# Nanobody design against a DUF6673 domain-containing protein

The target was a DUF6673 domain-containing protein from Lachnospiraceae.

Target sequence: MFEWNKEKFDFNFLNADIMKRFDAAEKTMWDGLSGYEKEHAPDGNLTADGVIAECSIIDTFFDDLFGEGTAGKMFTQEHDLGERVKAVKKLYRLREEQLKGHARAVDDITRLAQGK

Starting nanobody, numbered sequentially along the chain: QVQLVESGGGSVQAGGSLRLSCAASGSTYRIKIVGWFRQAPGKEREGVAALIPTFEITYYADSVKGRFTVSLDNAKNTVYLQMNSLKPEDTALYYCAARTEYTRYALDPEVYDYWGQGTQVTVSA

Predicted complex (target, then binder):
Amino acid sequence: MFEWNKEKFDFNFLNADIMKRFDAAEKTMWDGLSGYEKEHAPDGNLTADGVIAECSIIDTFFDDLFGEGTAGKMFTQEHDLGERVKAVKKLYRLREEQLKGHARAVDDITRLAQGK
Amino acid sequence: QVQLVESGGGSVQAGGSLRLSCAASGSTYRIKIVGWFRQAPGKEREGVAALIPTFEITYYADSVKGRFTVSLDNAKNTVYLQMNSLKPEDTALYYCAARTEYTRYALDPEVYDYWGQGTQVTVSA
């Protein structure tokens, strides 16, 4: 379960359909962020238009992952890049926690099998 | 035009700890990903850990998860690799690398643009 600003979205990275959606959405987001900065901000300076564009790319990532309209439910500021960056960070932490939880469950099963 | 200088390598006994430093200079604002790589004699260079600073996203090779931690000191433009519970198989030349574009392939050495000269880590049994 991914939570943001009191909104809850089903996220189980160990579900194959969710994993496929995440992999596709992730590729689109990273490619989009890289392509925009390369073309429009090669010196690394952000402009207001650049902030709007990167917000749109991150909004699309969440919409691709959780369905149309997701970003509109999540974000309180229309063009706040910082809010969106924090949401991406939180989602990646949840994904890592789910992968760790799986590894622990497999280890627990292995110890139980060996102990019997 | 990014320059990377590693430091902090050395010799330790198994179970020991080391902290490697990667000091970045030049056009550091262009850096999107910093990676740590290692190469043992006769082996290919492999990804160890990586950091995407803006998002604070980290990646770790399975062989080092739980033992190694990557972190950033923004004020010093320096990325650290804290290596705990070291094993003889961690013996290698360790490299810092930087990429100026985002990718999900953060542990793939072929996608990195800038490289340091490396620092030797030797772990004795």
């Amino acid at each position: 379960m991914f939570e943001w600003n009191k909104e809850k979205f089903d996220f189980n990275f160990l579900n194959a359909d969710i994993m496929k959606r995440f992999d596709a959405a992730e590729k689109t987001m990273w490619d989009g962020l890289s392509g925009y900065e390369k073309e429009h901000a090669p010196d690394g300076n952000l402009t207001a238009d650049g902030v709007i564009a990167e917000c749109s790319i991150i909004d699309t990532f969440f919409d691709d992952l959780f369905g149309e309209g997701t970003a509109g439910k999540m974000f309180t500021q229309e063009h706040d890049l910082g809010e969106r960056v924090k949401a991406v960070k939180k989602l990646y932490r949840l994904r890592e926690e789910q992968l760790k939880g799986h590894a622990r469950a497999v280890d627990d099963i292995t110890r139980l099998a060996q102990g019997k | 035009q990014v320059q990377l200088v590693e430091s902090g390598g050395g010799s330790v006994q198994a179970g020991g700890s080391l902290r490697l430093s990667c000091a970045a200079s030049g056009s550091t604002y262009r850096i999107k990903i910093v990676g740590w790589f290692r190469q043992a004699p006769g082996k290919e260079r492999e990804g160890v850990a990586a950091l995407i600073p803006t998002f604070e996203i980290t990646y770790y090779a399975d062989s080092v998860k739980g033992r190694f931690t990557v972190s950033l000191d923004n004020a010093k433009n320096t990325v650290y690799l804290q290596m705990n519970s070291l094993k003889p198989e961690d013996t290698a030349l360790y490299y810092c690398a930087a990429r100026t574009e985002y990718t999900r392939y953060a542990l793939d050495p072929e996608v990195y643009d800038y490289w340091g000269q490396g620092t030797q880590v030797t772990v004795s049994a």

All structures and binding effects here are computed estimates that only experiments could confirm.

1. The first step was T58E+R104H. In the nanobody, T58 of CDR2 made no lasting target contact, while R104 of CDR3 lay against the target's E26. The pair outperformed the start in silico and became the template. H104 touched target E26, K27 and W30, and binder F55 gained target I58. The broader contact may have helped, though E58, still without a partner, could also have contributed.

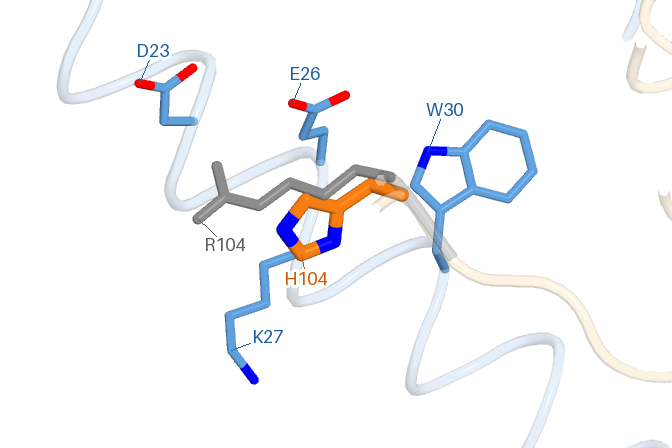
R104H near target D23, E26, K27 and W30, with the old side chain gray, the new one orange and target residues blue. In every panel, a dashed line is a polar contact in that particular model; some don't hold up in repeat predictions, and the text doesn't count them.

2. Next came F55W+E101Y+Y105W. F55, in CDR2, sat among the target's hydrophobic W30, L33, I58, V85 and V88. In CDR3, E101 formed a salt bridge with target K38, and Y105 had no stable partner. The predicted loss was large, and the nanobody could not be placed reliably. Tryptophan may have crowded the hydrophobic patch, and tyrosine could not replace the charge pair.

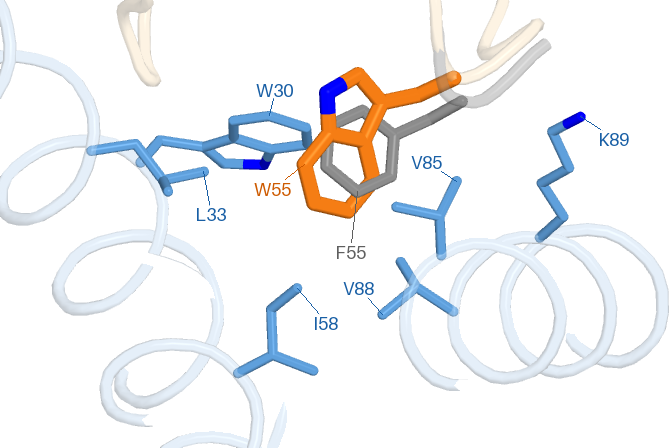
F55W with target W30, L33, I58, V85, V88 and K89.

3. In I57L+Y59R+Y102W, CDR2's I57 had touched target W30 and Y92, its neighbour Y59 had grazed Y92, and CDR3's Y102 had rested on target W30 and L33. This variant was expected to be a much weaker binder. No dependable binding mode emerged, although reshaping two residues around W30 was a plausible cause.

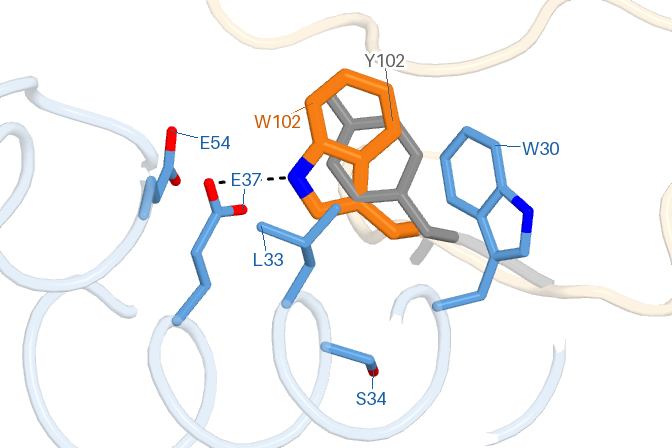
Y102W with target W30, L33, S34, E37 and E54.

4. T100E+H104R changed an unengaged CDR3 threonine and the histidine beside target E26, K27 and W30. The modelled interaction got stronger, making this the template. R104 now formed a salt bridge and a backbone hydrogen bond with target D23, while binder E101 and Y102 picked up target S34. Since the start also had arginine, its return could not explain all the progress. E58 and E100, neither in steady target contact, presumably acted indirectly.

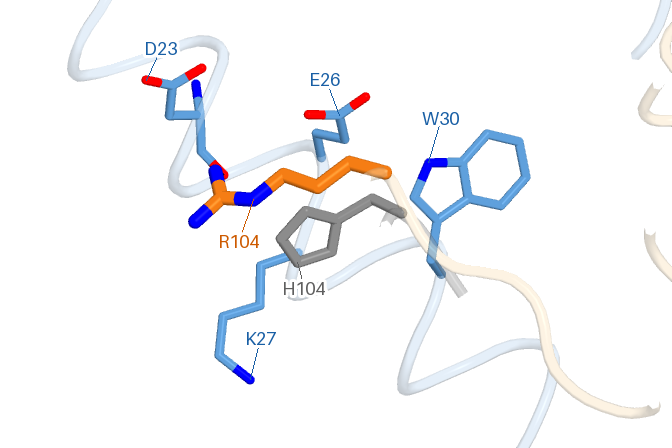
H104R with target D23, E26, K27 and W30.

5. E101M+T103K replaced the glutamate that touched target S34 and paired with K38, along with a CDR3 threonine that brushed target W30. The variant underperformed badly in silico. M101 kept both neighbours but could not form the salt bridge, and K103 only skimmed W30. Framework K65 also lost its bridge to target E96. New charge pairs elsewhere apparently did not compensate.

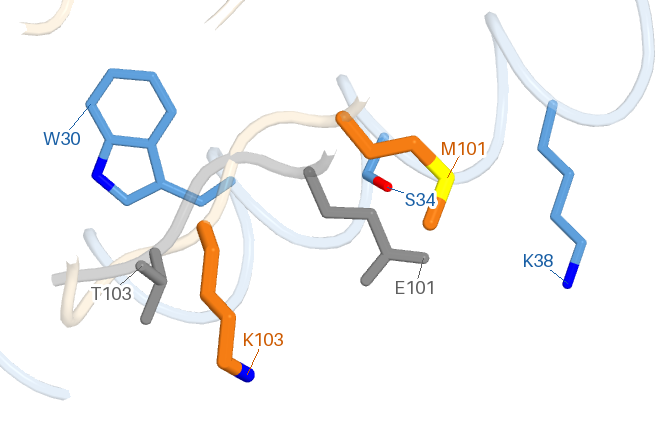
E101M+T103K with target W30, S34 and K38.

6. Y29F+E56D+Y102Q involved all three loops. CDR1's Y29 had touched target D43, CDR2's E56 had paired with target K89, and Y102 had covered target W30 and L33 while its backbone hydrogen-bonded to S34. The mutations were expected to reduce affinity sharply. With the complex too uncertain to interpret, the missing ring at 102 and the shorter acid at 56 were only suspects.

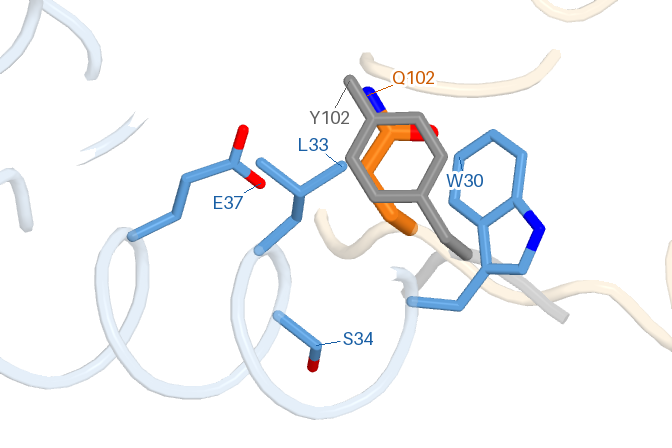
Y102Q with target W30, L33, S34 and E37.

7. Y29L+I57L put leucines where the template met target D43 and the aromatic pair W30 and Y92. The result was a predicted loss. L57 kept both aromatic partners and added target K89, but L29 only grazed target G44, and binder R104 swapped its salt bridge from target D23 to E26. Poorer coverage of the target loop around D43 may have been responsible.

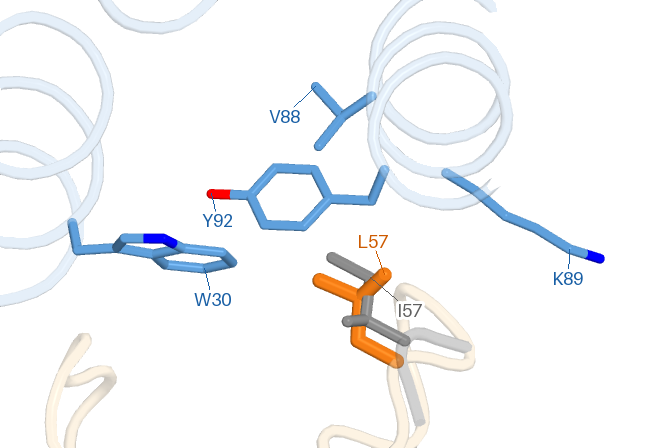
I57L with target W30, V88, K89 and Y92.

8. The next step, I52F+E101G, altered a CDR2 contact with target W30 and the glutamate beside target S34 and K38. The modelled interaction got much weaker. F52 still met W30, whereas G101 made only slight contact with S34, and binder R104 lost its bridge to target D23. As in step 5, the missing charge pair with K38 was a likely contributor.

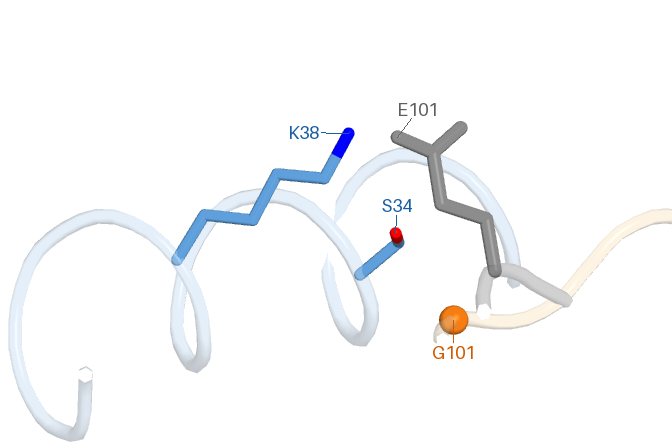
E101G with target S34 and K38.

9. F55W+E56D enlarged the ring in the target's hydrophobic patch and shortened the acid paired with target K89. A large predicted loss followed, with no trustworthy placement of the nanobody. Both mutations were chemically conservative, which suggested that size or reach mattered at one or both positions.

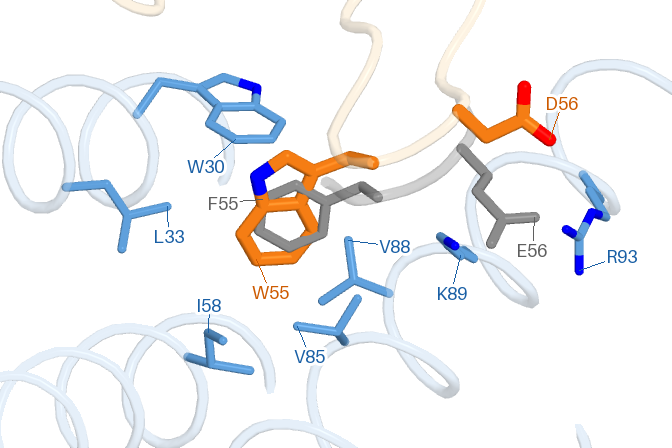
F55W+E56D with target W30, L33, I58, V85, V88, K89 and R93.

10. I52Y+F55R changed two residues that both leaned on target W30, with F55 also contacting L33, I58, V85 and V88. The pair fell far short of the template in silico, and the model could not settle on a binding mode. Burying arginine's charge among hydrophobic side chains would probably be costly, and tyrosine added bulk nearby.

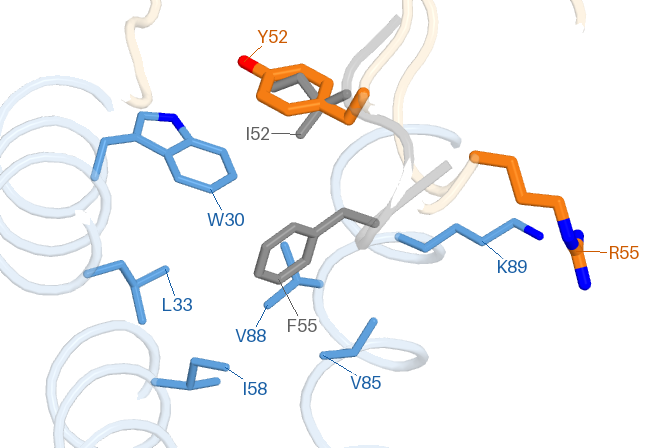
I52Y+F55R laid onto the template's pose, with target W30, L33, I58, V85, V88 and K89.

11. In T54K+D108N+E110S, CDR2's T54 had just reached target V85, and the two CDR3 acids had no lasting partners. The combination was expected to enhance affinity and became the template. K54 formed salt bridges with the target's E37 and E54, and binder Y102 gained contact and a hydrogen bond with E37. A positive charge between two acids offered the clearest explanation, though removing negative charge from CDR3 may also have helped.

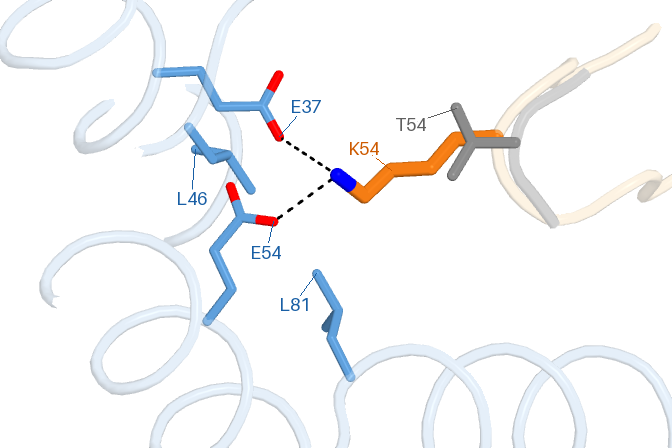
T54K with target E37, L46, E54 and L81.

12. K54F+Y102W replaced that bridging lysine and the tyrosine spanning target W30, L33, S34 and E37. This brought a steep predicted loss. F54 touched target L33, E54 and V85, and W102 hydrogen-bonded to target S34 and the W30 backbone, but neither engaged E37. The new nonpolar contacts seemed a poor exchange for the polar network around that acid.

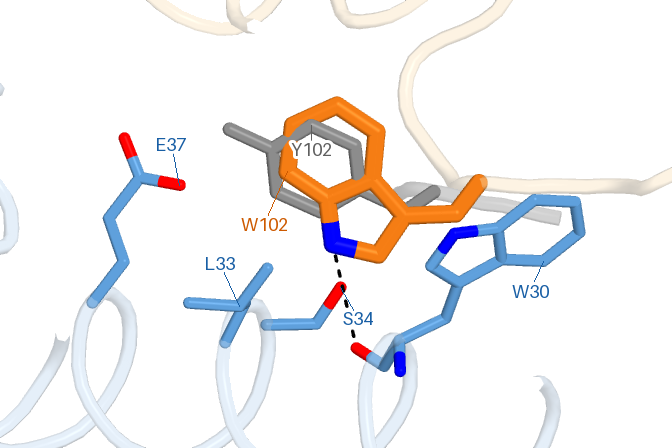
Y102W with target W30, L33, S34 and E37.

13. Y102H+R104Y altered the same tyrosine and the arginine paired with target D23. The variant was expected to be a far weaker binder. H102 shifted to target E26 and W30, leaving L33, S34 and E37. Y104 hydrogen-bonded to target D23 and touched E26 and R95, but formed no salt bridge. Because histidine at 104 had been tolerated in step 1, the lost contacts at 102 looked the likelier cause.

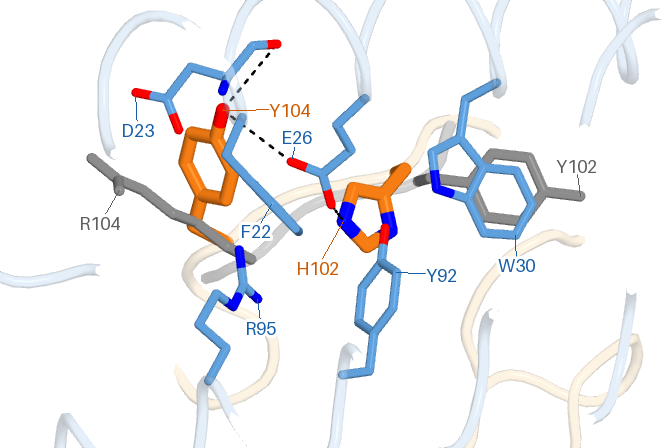
Y102H+R104Y, with the old binder laid onto the new pose, beside target F22, D23, E26, W30, Y92 and R95.

14. Y29V+F55Y+Y102N changed three aromatics, which had covered the target's P42–G44 loop, its hydrophobic patch and its helix from W30 to E37, respectively. The modelled interaction weakened greatly. V29 merely brushed target D43, and N102 kept only W30. Y55 hydrogen-bonded to target E54 but gave up L33 and I58. Less complete packing at all three sites probably added up.

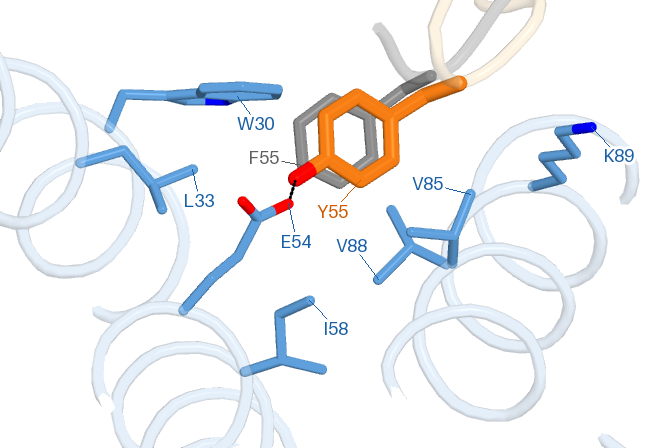
F55Y with target W30, L33, E54, I58, V85, V88 and K89.

15. K54A+S110E removed the lysine between target E37 and E54 and restored an acid at a position with no stable contact. It underperformed the template by a wide margin in silico. A54 only grazed target V85, binder Y102 lost its hydrogen bond to E37, and E110 found no partner. This supported a role for the lysine without isolating it.

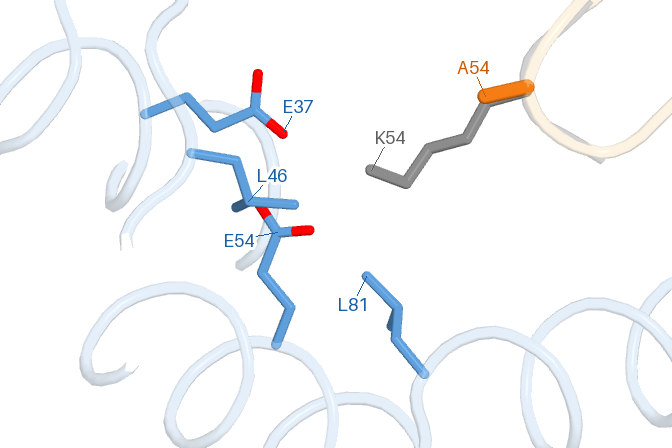
K54A with target E37, L46, E54 and L81.

16. I57Y+R104N replaced the isoleucine against target W30 and Y92 and the arginine at target D23 and E26. Affinity was expected to drop substantially. Y57 kept Y92 and hydrogen-bonded to target E96 but left W30, while N104 reached only E26. Binder E101 also lost its bridge to target K38. The new hydrogen bonds apparently could not offset the lost packing and charge pairs.

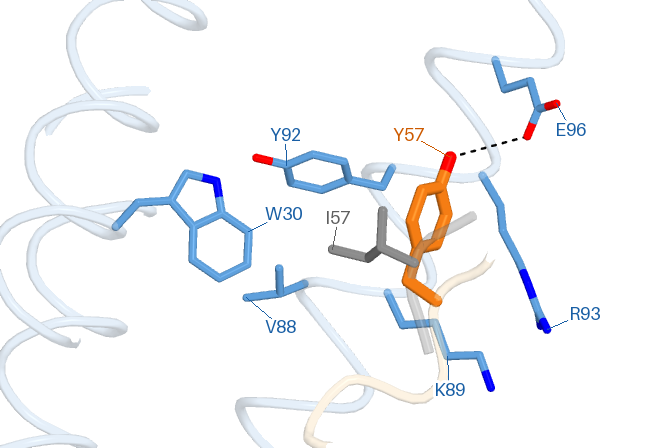
I57Y with target W30, V88, K89, Y92, R93 and E96.

The best design was the template from step 11, carrying T54K+T58E+T100E+D108N+E110S. It far outperformed the start in silico and had a confidently predicted interface.

Final sequence: QVQLVESGGGSVQAGGSLRLSCAASGSTYRIKIVGWFRQAPGKEREGVAALIPKFEIEYYADSVKGRFTVSLDNAKNTVYLQMNSLKPEDTALYYCAAREEYTRYALNPSVYDYWGQGTQVTVSA

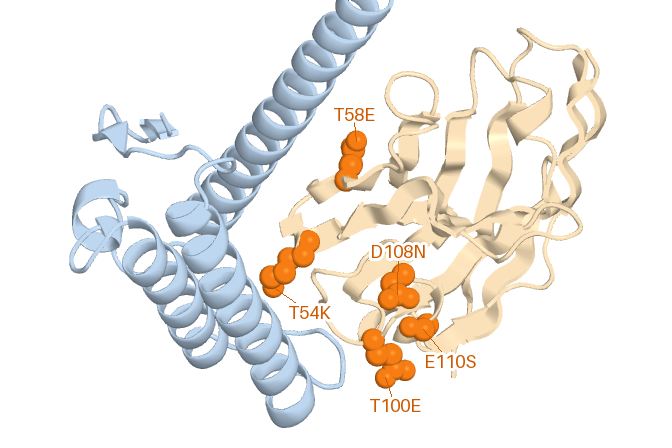
The final complex, with the target pale blue, the binder pale orange and side chains that differ from the start as orange spheres.

The predictions favored a hydrophobic core around target W30, built from binder I52, F55, I57 and Y102. Phenylalanine at 55 reached L33, I58, V85 and V88 of the target, and tyrosine at 102 combined ring packing with a hydrogen bond to E37. Binder Y29 covered the target's P42–G44 loop.

Around that core, the models favored complementary charges: binder K32 and K54 for target E37, K54 also for E54, K65 for E96, E56 for K89, and E101 for K38. At 104, arginine paired with target D23, although histidine was also tolerated.

Because mutations always came in groups, individual effects remained inferences. Still, the predictions argued against larger or more polar residues at 55, replacing the tyrosines at 29 and 102, and removing the charges at 54 and 101.